# Fitting a minibinder to a hemerythrin-like helical surface

The site posed a problem of mixed chemistry: its helices set leucines and methionines, which favor burial, beside charged and polar groups, which need water or a partner. The target was a hemerythrin-like domain-containing protein from Herminiimonas, and the binder a helical miniprotein of 94 residues.

Target sequence: MTTINAYLNADHPSCDTPFSELEDHARAGNWRQTKETFLTLQQALEQHLGMEEELLFPAFEKITGNRNGPTGIMRMEHGLIRNILVRMAYALAQRDAADFLHHADTLLTTLQQHNLKEVNILRLMADCILLSKHVDIIDATTPRTAVSA

Starting binder: DDDDDDDDDDDDDDEDDRRRRAFRRFIMRMFFKAQRLGFLAVQVEKQPPEFLLKVKKLVDEIMELQETAGNDEDYKKLEEKMDELEEVLLKALQ

Folding the sequences together gives this model.
């Protein structure tokens, strides 16, 4: 209850609003509001990346034994996301709307590609957990030589 | 004041911008939805096999939709299936 409720009640962003507002503010030259909205978005993105790096990826790697597969690629994508955020922060400091908006486009493309891989992580974890539970559950019905080999 | 016949380009730009903004919001929604699913997925290790098979069926459907999605209807179905998966995970983990 506490961990799941803490996650569900935690201040994680709604799914959509800050990014549209961010682009509108930058396009209009509203740099104070652009900065405030950008920092909110940056914090939300960092919370997401941190959850994956500290919880999801290690859990996947422990369950599957695979450290250089999909989680390796996704860690590299985290580096790209952070680099794009740095470039957006620089464009914001220079009050360069065109550069800021170009990097915002790159961010979205990177996030879209990243999203495609996250569901596959869940699939592969479920496969491994099911295999582990099957050895314990089905021994009585189907004889199996469950030796690692 | 029926001069809209000559101003097609300006109106199309506004509609294209609205669709572009909607798609960008969709990408952000999916990104944070995937975060919620990732967190919930870490919690499922102790669930019975029948639950995990249900989760896997939903995940397989989502992955197929991701491979074939090319229009707004497909993206809507994808989002709806992701919401269904989240609800299944939440019920099992509360």
């Amino acid at each position: 209850m506490t961990t799941i409720n803490a996650y569900l009640n935690a201040d994680h962003p709604s799914c959509d609003t800050p990014f549209s507002e961010l682009e509108d503010h930058a396009r209009a030259g509203n740099w104070r509001q652009t900065k405030e909205t950008f920092l909110t978005l940056q914090q939300a993105l960092e919370q997401h990346l941190g959850m994956e790096e500290e919880l999801l990826f290690p859990a996947f790697e422990k369950i599957t034994g695979n450290r250089n597969g999909p989680t390796g690629i996704m860690r590299m994508e985290h580096g790209l996301i952070r680099n794009i955020l740095v470039r957006m922060a620089y464009a914001l400091a220079q009050r360069d709307a065109a550069d800021f908006l170009h990097h915002a486009d790159t961010l979205l493309t990177t996030l879209q590609q990243h999203n495609l891989k996250e569901v596959n992580i869940l699939r592969l974890m479920a496969d491994c957990i099911l295999l582990s539970k099957h050895v314990d559950i089905i021994d009585a019905t189907t004889p199996r030589t469950a030796v690692s080999a | 004041d029926d001069d809209d016949d000559d101003d097609d380009d300006d109106d199309d730009d506004d509609e294209d911008d609205r669709r572009r903004r909607a798609f960008r919001r969709f990408i952000m929604r999916m990104f944070f939805k995937a975060q919620r699913l990732g967190f919930l997925a870490v919690q499922v290790e102790k669930q019975p096999p029948e639950f995990l098979l249900k989760v896997k069926k939903l995940v397989d459907e989502i992955m197929e939709l991701q491979e074939t999605a090319g229009n707004d209807e497909d993206y809507k179905k994808l989002e709806e299936k992701m919401d269904e998966l989240e609800e299944v995970l939440l019920k099992a983990l509360q």

All structures and effects described here came from computed predictions, not measurements. Each mutant was built on the best design so far, called the working design, and compared with it. Mutated positions always belong to the binder, and the residues they contact to the target.

## The first helix and its neighbors

The first mutant combined R to L at position 25 with R to Y at position 29. The arginines had only grazed the target, R25 at S20 and R29 at C15 and D16. With these mutations present, the binder's hold was predicted to loosen. Neither replacement found a steady partner, so the contacts offered little explanation.

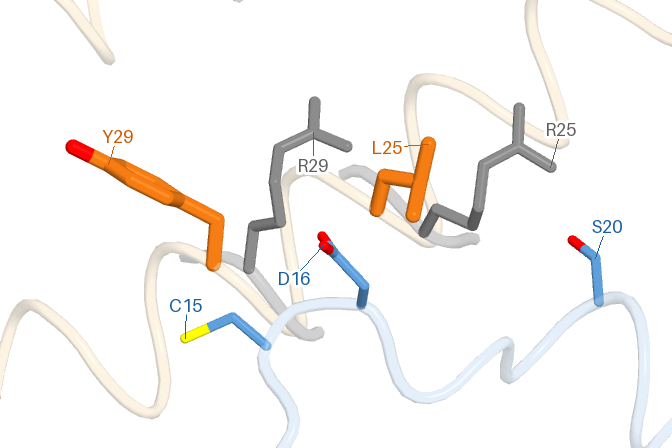
Positions 25 (R to L) and 29 (R to Y) near target C15, D16 and S20, with old side chains gray, new ones orange and target residues blue. Dashes in these pictures mark polar contacts in a single prediction; only those that persist from model to model count as bonds in the text.

Next came R to Q at position 29 and G to K at position 38, where glycine had brushed target M51 and L56. The predicted outcome was a loss. Q29 made no steady contact, while K38 hydrogen-bonded to target H48 and formed a salt bridge with E52. Binder F39 and V42 lost hydrophobic contacts, suggesting that accommodating the lysine disturbed its neighbors.

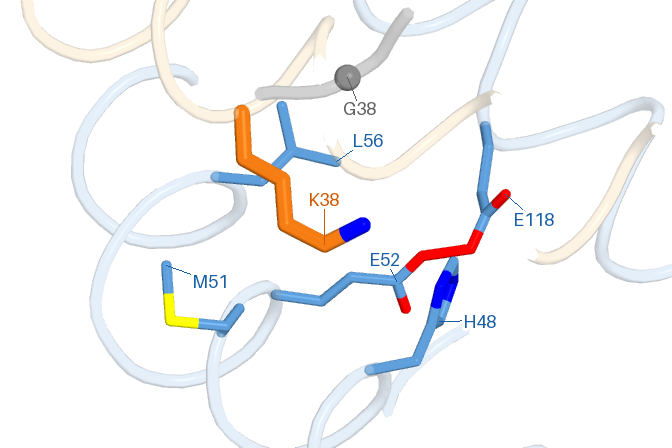
G to K at position 38, with target H48, M51, E52, L56 and E118.

A to L at position 34 was paired with Q to G at position 35. The alanine had rested on target E118, the glutamine on H48 and M51. Modelled binding was judged far better, and this mutant became the working design. L34 reached target N115 and V119 as well as E118, while G35 made only glancing contacts. Leucine may have filled spare room as glycine relieved crowding, but their contributions were not separated.

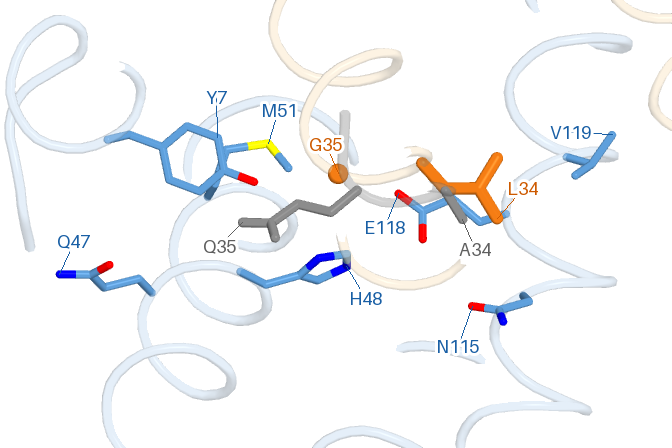
Q to G at position 35 and A to L at position 34, with target Y7, H48, M51, N115, E118 and V119.

On that background came F to L at position 39 and V to I at position 59. F39 had lain against target I4, Y7, M51 and L55, and V59 against L122 and R123. The mutant was expected to gain affinity, and both mutations were carried forward. L39 kept the old partners and added target L8 and L56, while I59 touched the same residues as valine. A branched, flexible leucine perhaps fitted this hydrophobic patch better than a flat ring.

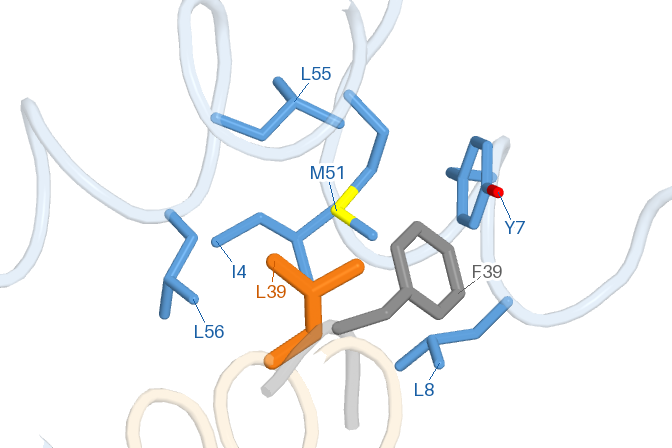
F to L at position 39, with target I4, Y7, L8, M51, L55 and L56.

## The loop and the flanks of the site

Q to S at position 47 accompanied K to R at position 54. Q47, in the loop, had skimmed target K133, and K54 had no steady partner. Predicted affinity was retained, so the working design stayed. The replacements were equally detached, which probably explained their small effect.

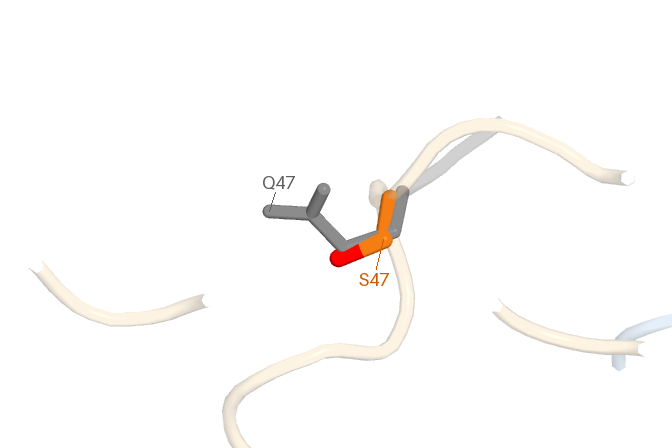
Q to S at position 47, with no target residue close enough to draw.

Another mutant carried D to S at position 1 and F to R at position 23. D1 had been free of the target, whereas F23 had leaned on L108 and Q112. The binder's grip was predicted to hold. S1 remained free, and R23 hydrogen-bonded to target Q112, possibly offsetting the lost hydrophobic contact.

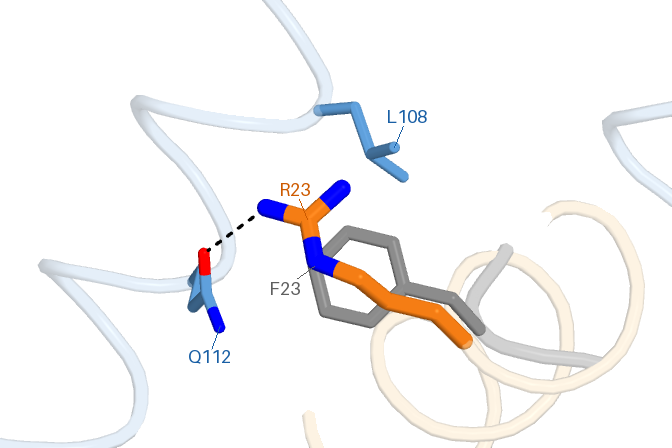
F to R at position 23, with target L108 and Q112.

F to R at position 23 was then combined with L to I at position 52, whose leucine had met target I129, L130 and K133. The computed outcome was essentially no change. R23 again bonded to target Q112, and I52 traded K133 for A126. Either isomer seemed able to cover this hydrophobic patch.

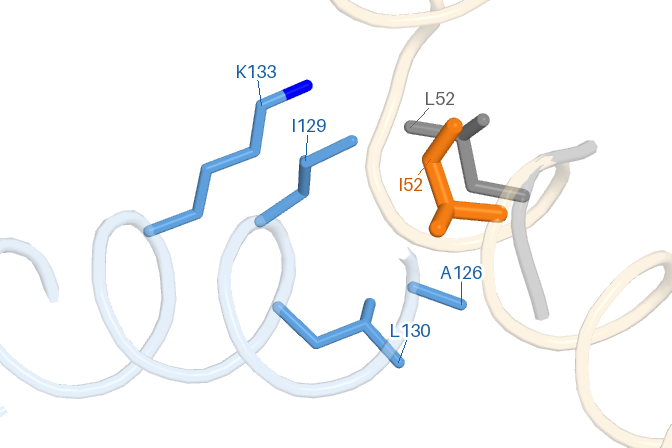
L to I at position 52, with target A126, I129, L130 and K133.

M to T at position 30 came with L to W at position 37. M30 had rested against target N115, and L37 had just reached L122. Predicted binding was judged far worse, and the mutant was discarded. T30 still met target N115, and W37 pressed on L122. The bulky indole may have crowded the interface, or threonine may have weakened the helix, but the contacts did not settle it.

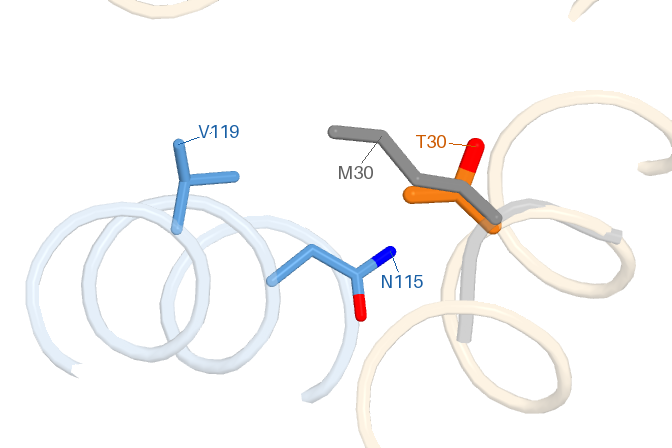
M to T at position 30, with target N115 and V119.

R to Y at position 36 was tried with K to R at position 46. R36 had lain along target L8, with K46 at the fringe of K133. The mutant was expected to keep the working design's affinity. Both contacts persisted, suggesting that a ring could cover target L8 about as well as arginine's hydrocarbon stem.

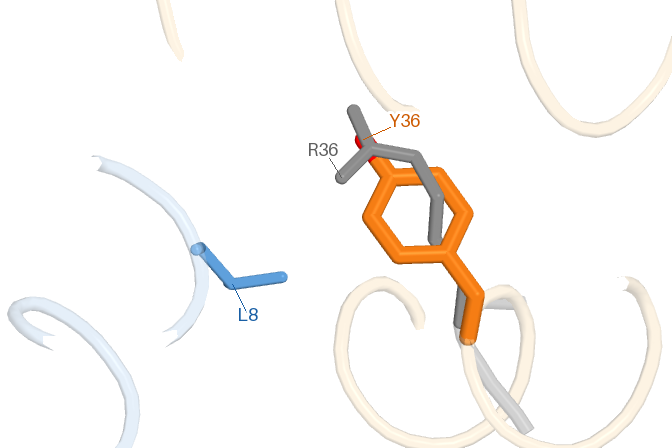
R to Y at position 36, with target L8.

## Around target H48, N115 and L122

M to S at position 30 was joined by F to M at position 32. M30 had contacted target N115, and F32 had spanned C15, A44, L45 and H48. Modelled affinity was about the same. S30 largely withdrew, and M32 kept only target C15 and H48. Apparently neither the long side chain at 30 nor the ring at 32 was essential.

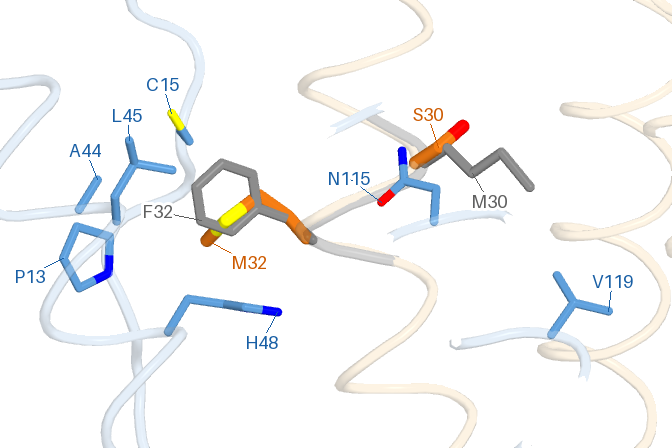
F to M at position 32 and M to S at position 30, with target C15, A44, L45, H48 and N115.

F to M at position 31 was paired with V to L at position 42. F31 had nestled among target L45, H48, L49, L111 and H114, and V42 against A59, I63 and M125. With both mutations, the hold was predicted to loosen. M31 touched only target L45, H48 and N115, while L42 lost I63 and reached I4 and L56. Reduced filling at one site or added bulk at the other could have been responsible.

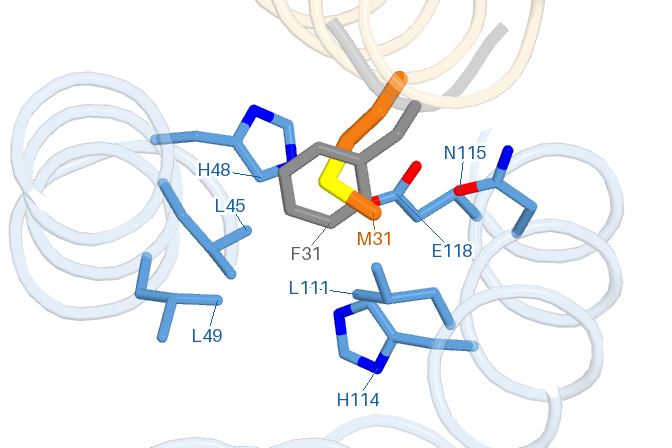
F to M at position 31, with target L45, H48, L49, L111, H114 and N115.

R to I at position 21 came with the reversion of I to V at position 59. R21 had touched target S20 and formed a salt bridge with D24, and I59 had met L122 and R123. The predicted effect on binding was negligible. I21 lost the bridge, but binder R20 took it up, and V59 kept isoleucine's partners. This hinted that the earlier gain owed more to L39 than to I59.

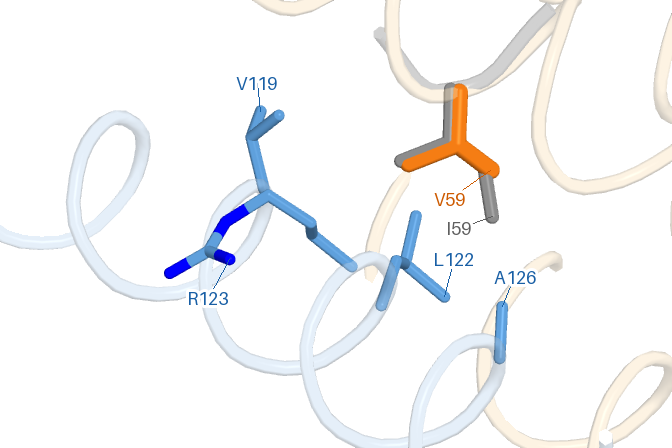
I to V at position 59, with target V119, L122, R123 and A126.

R to I at position 25 accompanied L to H at position 34. R25 had lacked a steady partner, while L34 had fitted against target N115, E118 and V119. Computed binding was judged far worse. I25 grazed target S20, and H34 kept leucine's neighbors while hydrogen-bonding to the N115 backbone. Burying a polar ring may have cost more than that bond repaid, though the mutation at 25 could have contributed.

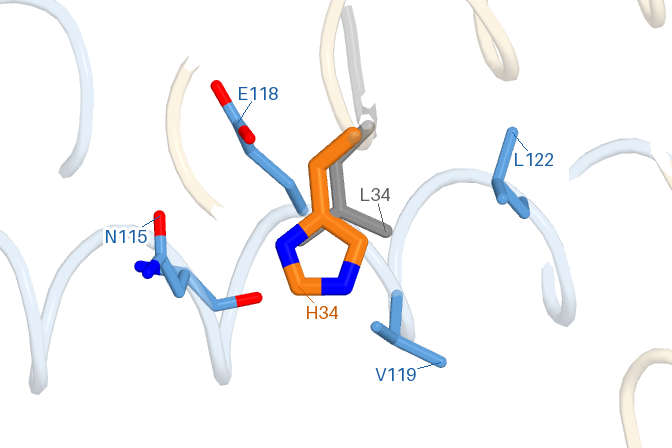
L to H at position 34, with target N115, E118, V119 and L122.

F to M at position 31 returned, in the pocket by target L45 and H48, alongside E to A at position 45. Binder E45 had contacted target I63, I129 and the K133 backbone. Affinity was expected to stay level. M31 touched only target L45 and H48, and A45 lost I63. Since methionine was tolerated here, suspicion for the earlier loss shifted toward L42 or that particular combination.

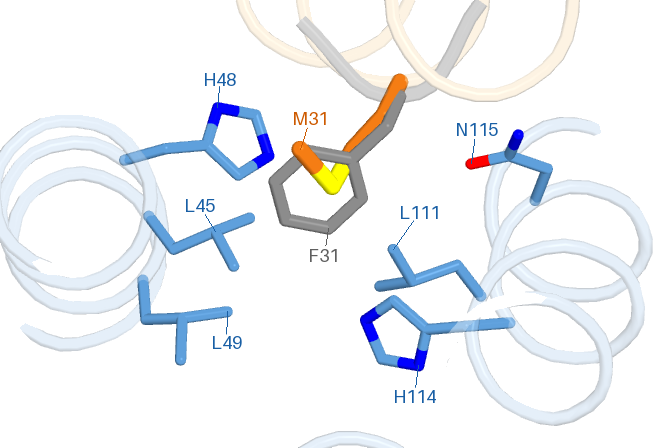
F to M at position 31, with target L45, H48, L49, L111 and H114.

## The second helix and the outer contacts

E to A at position 45 was also combined with L to I at position 52. Both original residues had touched target I129 and K133, with E45 also reaching I63 and L52 reaching L130. Predicted affinity was retained. A45 kept only target I129, and I52 covered A126, I129 and L130, so the contacts with K133 appeared dispensable.

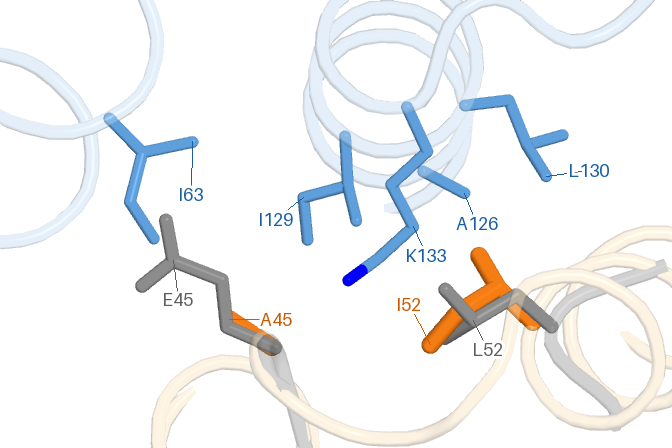
L to I at position 52 and E to A at position 45, with target I63, A126, I129, L130 and K133.

P to V at position 49 came with Q to I at position 66. The proline had abutted target K133, the glutamine L116 and V119. The modelled hold neither tightened nor loosened. V49 stayed on target K133 and I66 kept only L116, so the added hydrophobicity seemingly found nothing new to cover.

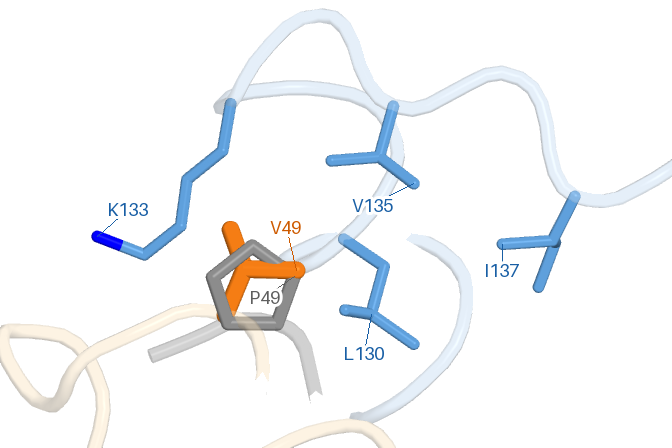
P to V at position 49, with target L130, K133, V135 and I137.

R to K at position 25 was paired with F to Q at position 32. R25 had no steady contact, whereas F32 had covered target C15, A44, L45 and H48. The predicted outcome was a loss. K25 brushed target P18, and Q32 retreated to S14 and C15. A polar amide probably suited this pocket less than phenylalanine or methionine, although every mutant lacking R25 had also fared worse.

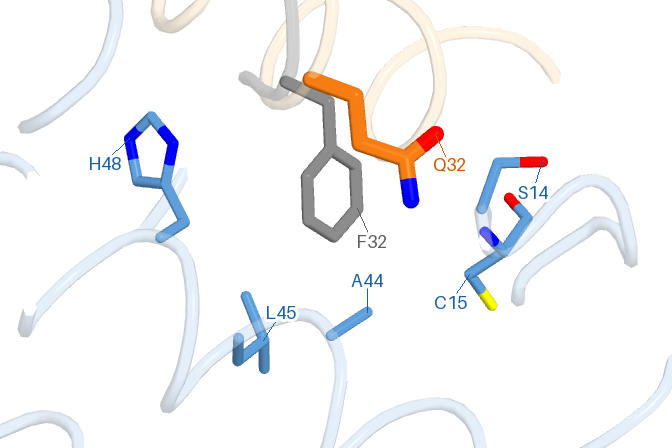
F to Q at position 32, with target S14, C15, A44, L45 and H48.

R to I at position 36 was tried with M to F at position 63. R36 had contacted target L8, and M63 had contacted V119, N120 and R123. Predicted binding was judged equivalent. I36 added target Y7 while F63 lost N120, consistent with both positions accepting varied shapes.

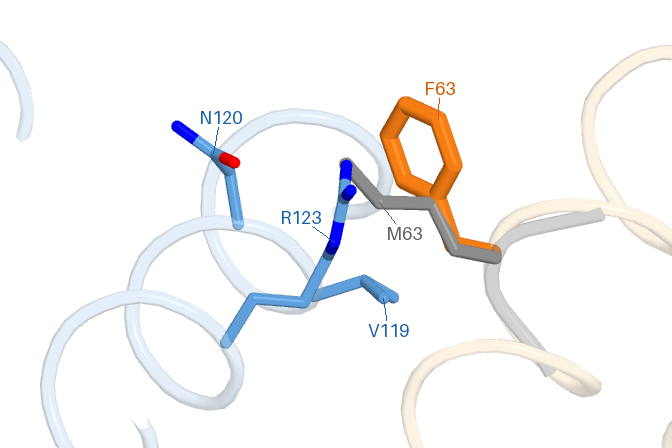
M to F at position 63, with target V119, N120 and R123.

## The whole interface

The best design carried A to L at position 34, Q to G at position 35, F to L at position 39 and V to I at position 59. Its interface was modelled with confidence, and its predicted binding was far better than the starting binder's.

Final binder: DDDDDDDDDDDDDDEDDRRRRAFRRFIMRMFFKLGRLGLLAVQVEKQPPEFLLKVKKLIDEIMELQETAGNDEDYKKLEEKMDELEEVLLKALQ

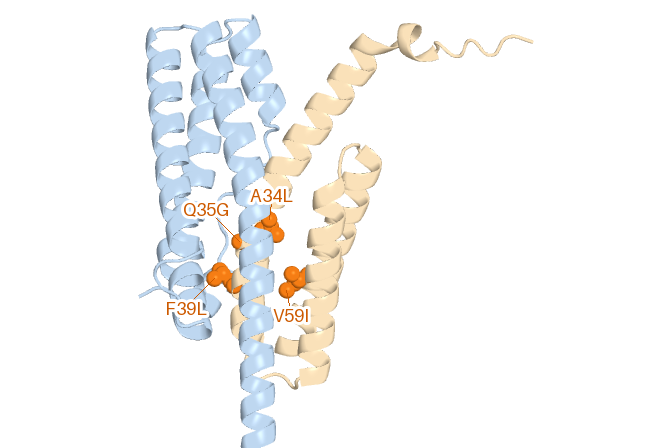
The final complex, with the target pale blue, the binder pale orange and side chains that differ from the start as orange spheres.

The predictions favored a well-fitted hydrophobic face on the binder's first helix. L34, accompanied by G35, lay against target N115, E118 and V119, and L39 covered the patch around Y7, L8, M51 and L56. Positions 31 and 32 suited large nonpolar side chains near target L45 and H48, with methionine tolerated in some pairings. Aliphatic residues at binder positions 42, 52 and 59 extended that surface. Salt bridges from binder R24 to target E23 and D105, and from K56 to D127, flanked it, though neither residue was varied.

Binder positions 23, 36 and 63 and the loop accepted substitutions without predicted gain. With the caution that mutations always came in pairs, the predictions argued against polar residues at 32 and 34, added bulk at 37, 38 and 42, and replacing R25 or R29. Overall, they favored close nonpolar fit over extra hydrogen bonds or charges in the center of the site.